# Side-chain replacements in a nanobody modelled against an XRE-family regulator

The target was an XRE-family transcriptional regulator from Bacillota, possibly a single domain of the full protein. The site comprised helical surfaces and adjoining loops, with a mixture of charged, polar and aliphatic residues. The binder was a 120-residue nanobody (VHH). None of the designs was made or assayed, and every structure and binding effect described here is a prediction.

Target sequence: MRSSLRKARLRAGLTQSEVARLVGLTRASYTNIERGHKNPSVVTALRIAQVLNRSVEELFSDEPPAGQAAKREANTTMDKY

Starting nanobody: QVQLVETGGGLVQAGGSLRLSCAASGNISGIDLNGWFRQAPGKQRELVAAINRNGTPGYADSVKGRFTISRDNTKGSVYLQMNSLKPEDTAVYYCAASIPLSGDTAKRYWGRGTQVTVSS

Predicted starting complex, target first:
Amino acid sequence: MRSSLRKARLRAGLTQSEVARLVGLTRASYTNIERGHKNPSVVTALRIAQVLNRSVEELFSDEPPAGQAAKREANTTMDKY
Amino acid sequence: QVQLVETGGGLVQAGGSLRLSCAASGNISGIDLNGWFRQAPGKQRELVAAINRNGTPGYADSVKGRFTISRDNTKGSVYLQMNSLKPEDTAVYYCAASIPLSGDTAKRYWGRGTQVTVSS
Repeated sequence: MRSSLRKARLRAGLTQSEVARLVGLTRASYTNIERGHKNPSVVTALRIAQVLNRSVEELFSDEPPAGQAAKREANTTMDKY
Repeated sequence: QVQLVETGGGLVQAGGSLRLSCAASGNISGIDLNGWFRQAPGKQRELVAAINRNGTPGYADSVKGRFTISRDNTKGSVYLQMNSLKPEDTAVYYCAASIPLSGDTAKRYWGRGTQVTVSS
């Protein structure tokens, strides 16, 4: 679960389906991104951040692949956005 | 409480344009997101465009490039410029505003809607 992403969406008052519509995703694809089952592309991550008025780092920093404590470095996918 | 009133709807030929306005009153200082939704007969209400507090817009794919959302931050008024209208755009258009509450929630307010009819 990407908790920061979920919180930002809820505070914006948007459903998962509504965010998906604004960023060009199916609801299922957005849901899987929010649950942490799927990583967004660079373009998609930037678009979500713009819609929710947050930084990509803020929204996706609590998304660990297995082993977040196992030293995911500053060269993560999010650092390349 | 926030009250929202839409104006600018009407009948227009395909290819034409309309500009919708949404006047907001009440405790509008807390609004974090404004949106336009539409509901065609027999369909679910769907988000068309949104604009956040920073003025960054977002659009549904079906209207991208044809519709423009904007906001006058001084008055709290929100607008939807609709160009190149298609019969498929026929719907009641609703203005919406979201105000964050304590915790991870928000309150959404709705206008009464304005009818847009696009004839072929």

Residues were numbered sequentially along each chain, without an antibody numbering scheme. All replacements were in the binder, and each step was compared with the parent sequence, meaning the best design up to that point.

## Step 1. N52S

N52S was disfavored by the calculation. In CDR2, Asn52 had hydrogen-bonded to the backbone of target Gln50 and lain against target Asn53. Serine lost the hydrogen bond and only grazed Asn53, probably because its hydroxyl could not reach as far as the amide.

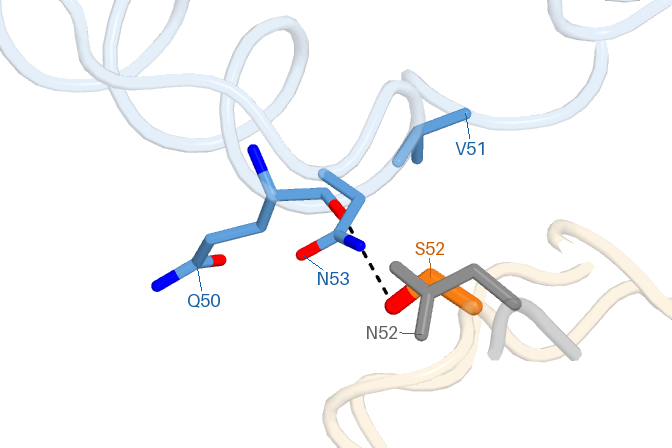
N52S is shown with target Gln50, Val51 and Asn53, with the old side chain in gray, the new one in orange and target residues in blue. These views use one predicted model apiece and draw its polar contacts as dashes; the description keeps to bonds found in a majority of the models.

## Step 2. A50Y

The calculation strongly disfavored A50Y. The methyl group of CDR2 Ala50 had rested on target Leu22, whereas the tyrosine variant could not be placed reliably on the target. A phenol ring may have been too large for this spot.

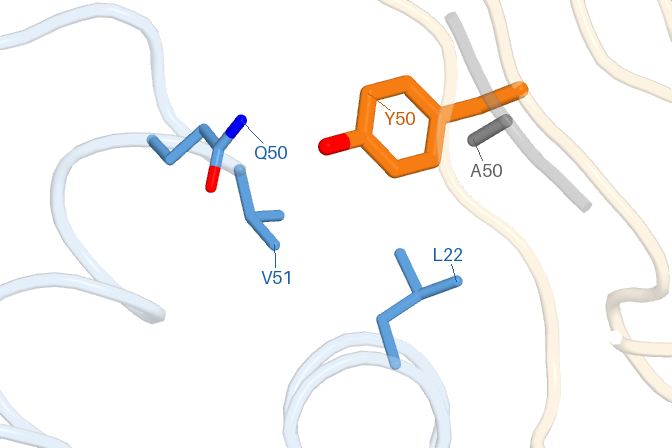
A50Y is shown with target Leu22, Gln50 and Val51.

## Step 3. N52T

N52T was heavily disfavored, and no dependable complex emerged. Like serine, threonine lacked the amide that had reached the backbone of target Gln50. Its branching close to the main chain may have added a steric penalty.

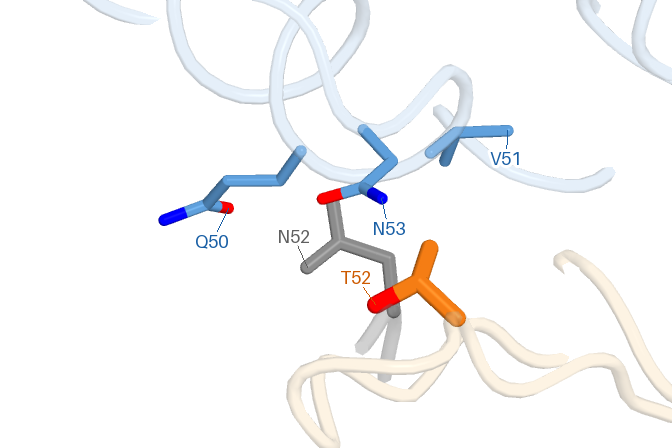
N52T is shown with target Gln50, Val51 and Asn53.

## Step 4. P57V/S98L/A106T

P57V/S98L/A106T was disfavored by a wide margin. In CDR2, Val57 made a backbone hydrogen bond to target Arg47, where proline had held no stable contact. In CDR3, Leu98 gave up serine's hydrogen bond to the target Ala12 backbone and leaned on target Gly13. Position 106 exchanged packing on target Arg11 for packing on Gly13 and hydrogen bonds to the Leu10 and Arg11 backbone.

Meanwhile, binder Asn52 left target Asn53, and binder Gly103 lost its hydrogen bond to Arg11. These losses may have outweighed the gains, but no single replacement could be blamed.

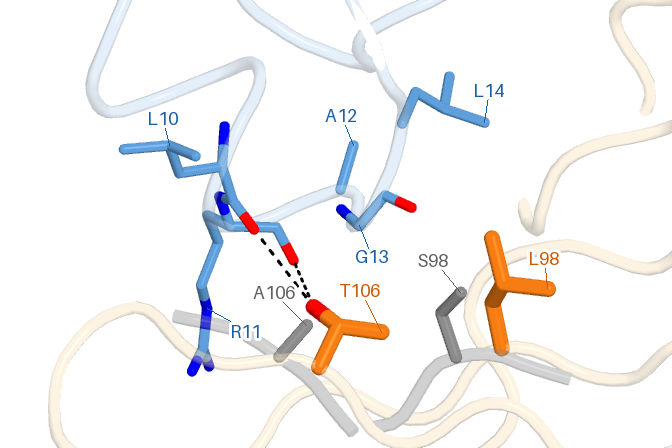
A106T and S98L are shown with target Leu10, Arg11, Ala12, Gly13 and Leu14.

## Step 5. D32W/Y59E/P100Y

The calculation weighed heavily against D32W/Y59E/P100Y, leaving the binding geometry uncertain. All three original residues had been marginal contacts: CDR1 Asp32 near target Arg11 and Ala12, CDR2 Tyr59 near target Arg21, Leu22 and Arg47, and CDR3 Pro100 near Arg11. Those light contacts did not explain so large an effect.

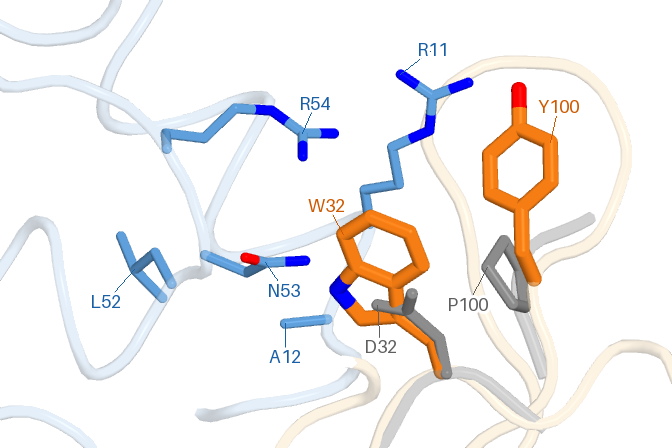
D32W and P100Y are shown with target Arg11, Ala12, Leu52, Asn53 and Arg54.

## Step 6. R108Y

R108Y was strongly disfavored and gave no trustworthy model of the complex. CDR3 Arg108 had both formed a salt bridge with target Glu18 and hydrogen-bonded to the backbone of target Gly13. Neutral tyrosine could not supply that charge pairing, which probably helped anchor the loop.

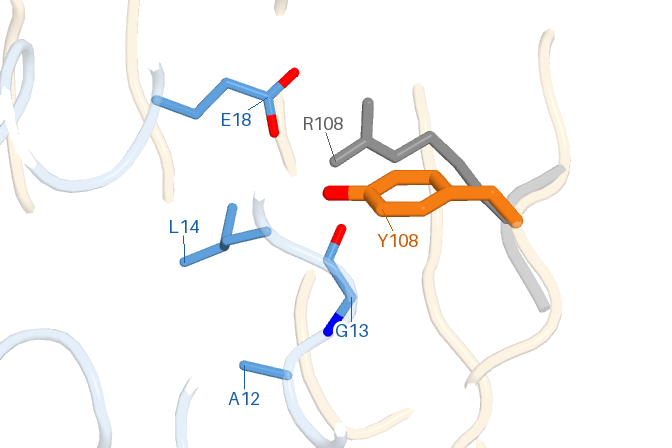
R108Y is shown laid onto the earlier design's pose, with target Ala12, Gly13, Leu14 and Glu18.

## Step 7. D32G/D104Y/T105S

D32G/D104Y/T105S was favored by the calculation and became the parent sequence. In CDR3, Tyr104 kept aspartate's contacts with target Lys7 and Leu10 and extended them to Arg11. Ser105, like threonine, only brushed Leu10 and Arg11. Gly32 in CDR1 made no lasting contact, and binder Gly103 lost its hydrogen bond to Arg11.

An aromatic ring could plausibly cover leucine and the aliphatic stems of lysine and arginine better than a carboxylate, although the contributions of the three replacements were not separated.

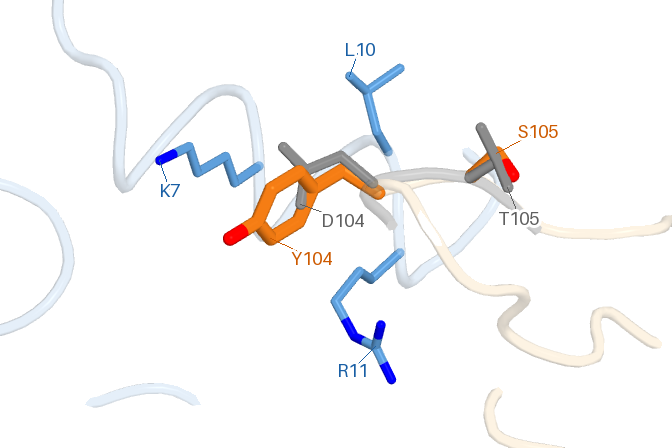
D104Y and T105S are shown with target Lys7, Leu10 and Arg11.

## Step 8. S98N

The calculation favored S98N, and it was carried forward. In the parent sequence, Ser98 had made only glancing contact with target Ala12 and Gly13. Asparagine hydrogen-bonded to the backbone of both and packed against Gly13. Its longer polar side chain appeared to suit the exposed main chain where the target helix turned into a loop.

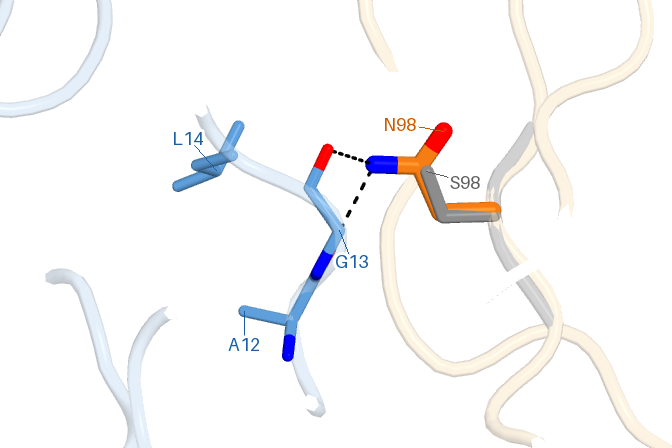
S98N is shown with target Ala12, Gly13 and Leu14.

## Step 9. L101M

L101M was neither favored nor disfavored, so leucine was retained. Both residues at this CDR3 position hydrogen-bonded to target Arg11 through their backbone, an interaction that required no particular side-chain chemistry.

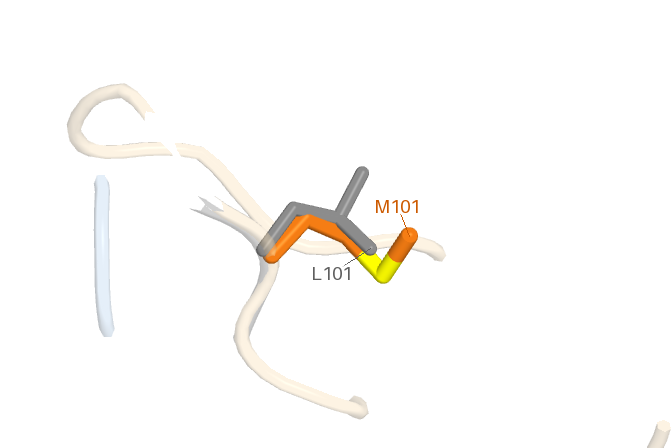
L101M is shown, with no target residue close enough to be drawn.

## Step 10. G58Y

G58Y was strongly disfavored. CDR2 Gly58 had sat just within reach of target Leu22 and Arg47. Tyrosine packed on target Leu22, Gln50 and Val51 and hydrogen-bonded to the Gln50 backbone, but binder Asn52 lost its packing on target Asn53, as did binder Thr56 on Gln50. The ring seemed to gain its contacts by displacing the neighboring loop.

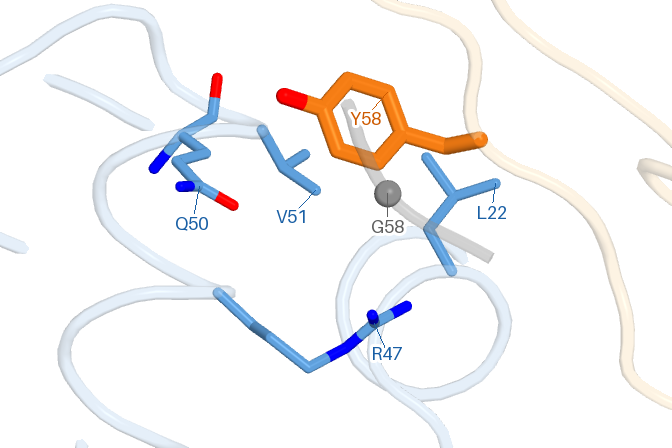
G58Y is shown with target Leu22, Arg47, Gln50 and Val51.

## Step 11. L33A/N54S/N98S

The calculation disfavored L33A/N54S/N98S by a large margin and found no convincing binding mode. Each replacement shortened a contacting side chain. CDR1 Leu33 had packed on target Leu14, CDR2 Asn54 had hydrogen-bonded to target Asn53, and CDR3 Asn98 had engaged the backbone of target Ala12 and Gly13. Step 8 suggested that reverting position 98 carried a cost, but the shares of the other two remained unknown.

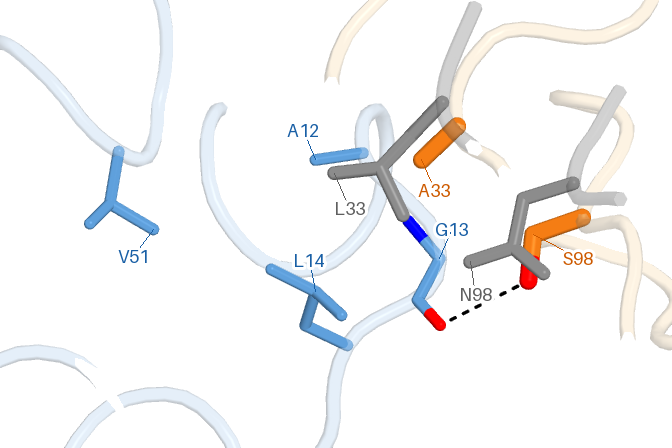
N98S and L33A are shown with target Ala12, Gly13, Leu14 and Val51.

## Step 12. P57G

P57G was favored and supplied the next parent sequence. Proline had held no persistent contact, whereas Gly57 formed a main-chain hydrogen bond with the backbone of target Gln50. Binder Thr56 also bonded to that backbone, and binder Asn52 gained a bond to the backbone of target Val51. Binder Ala50 lost its packing on target Leu22, and binder Asn98 its packing on target Gly13.

Glycine's flexibility and lack of bulk probably let CDR2 settle against the end of the target helix.

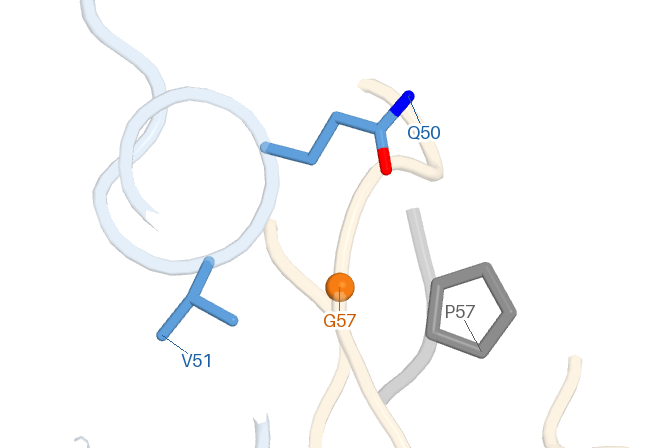
P57G is shown with target Gln50 and Val51.

## Step 13. G57L

G57L was disfavored by the calculation. Leucine packed on target Val51 but lost the main-chain bond to target Gln50, and binder Asn52 lost its interactions with Gln50, Val51 and Asn53. Leucine, like glycine, had the backbone NH that proline lacked, so glycine's advantage seemed to lie in its size or conformational freedom.

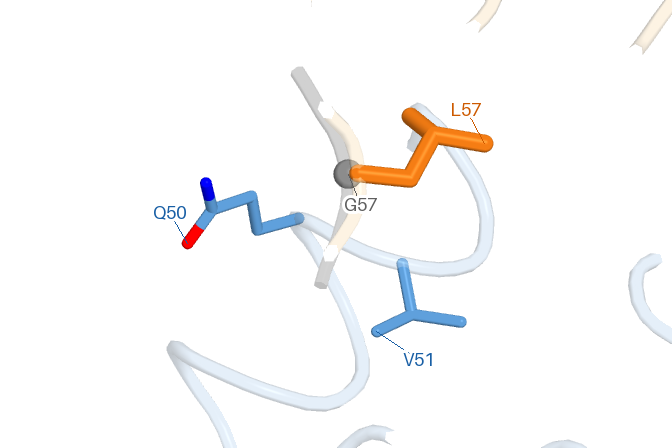
G57L is shown with target Gln50 and Val51.

## Step 14. G58D

The calculation came out strongly against G58D. Aspartate pressed on target Leu22 and Val51, which glycine had only skimmed, while binder Thr56 and Gly57 lost their hydrogen bonds to the target Gln50 backbone. Burying a carboxylate there was probably costly, but the similar result with tyrosine pointed to a more general lack of room.

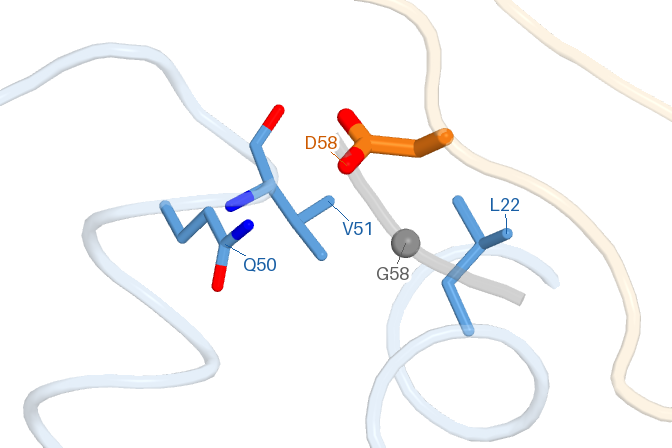
G58D is shown with target Leu22, Gln50 and Val51.

## Step 15. L101F

The calculation was essentially indifferent to L101F, which was not kept. Phenylalanine made no consistent target contact and lost leucine's backbone hydrogen bond to target Arg11, while binder Asn98 regained its packing on target Gly13.

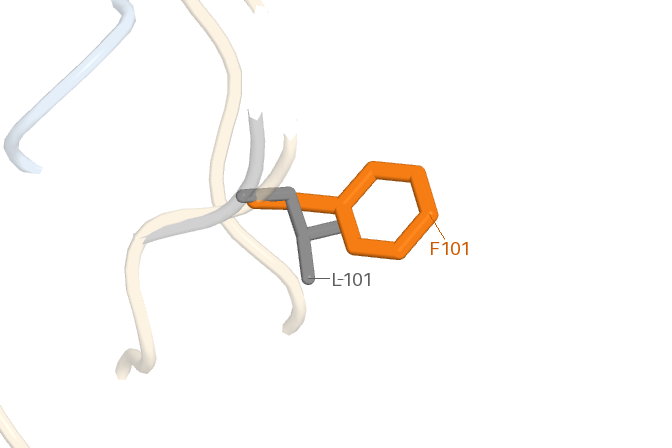
L101F is shown, with no target residue close enough to be drawn.

## Step 16. L101Y

L101Y scarcely changed the calculated outcome, and the parent sequence stood. Tyrosine also lost the bond to target Arg11 and formed nothing durable in its place. Together with methionine and phenylalanine, it suggested that neither this side chain nor that bond mattered much.

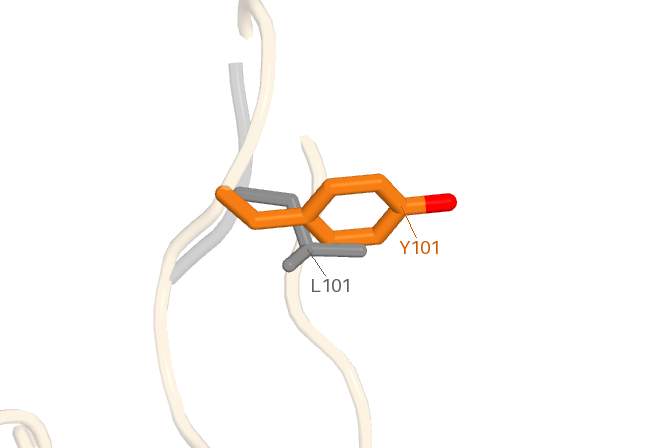
L101Y is shown, with no target residue close enough to be drawn.

## Final design and target preferences

The best design came from step 12 and carried D32G/P57G/S98N/D104Y/T105S. The calculation strongly favored it over the starting nanobody, and its interface was predicted with confidence.

Final nanobody: QVQLVETGGGLVQAGGSLRLSCAASGNISGIGLNGWFRQAPGKQRELVAAINRNGTGGYADSVKGRFTISRDNTKGSVYLQMNSLKPEDTAVYYCAANIPLSGYSAKRYWGRGTQVTVSS

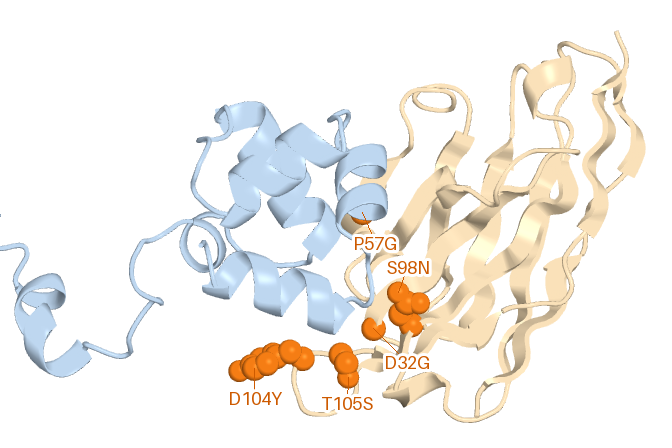
The whole final complex is shown with the target in pale blue, the binder in pale orange and the side chains that differ from the start as orange spheres.

The predictions favored a binder that engaged exposed target backbone in two places. At target Ala12 and Gly13, they favored asparagine at binder position 98 and arginine at 108, which also paired with target Glu18. At target Gln50 and Val51, they favored asparagine at binder position 52 and glycine at both 57 and 58. Alanine was preferred to tyrosine at binder position 50, whereas 101 tolerated several large side chains.

Binder Tyr104 covered target Lys7 and Leu10, binder Leu33 packed on target Leu14, and binder Asn54 bonded to target Asn53, but none was changed alone. Framework Phe37, Glu46, Leu47 and Ala60, which met target Glu18, Arg21 and Leu22, were never varied.

On these predictions, the changes to avoid were shortening binder Asn52 or Asn98, replacing the charged Arg108, and adding bulk at binder positions 50, 57 or 58. Extra packing in CDR2 was disfavored when it came at the expense of the loop's existing contacts.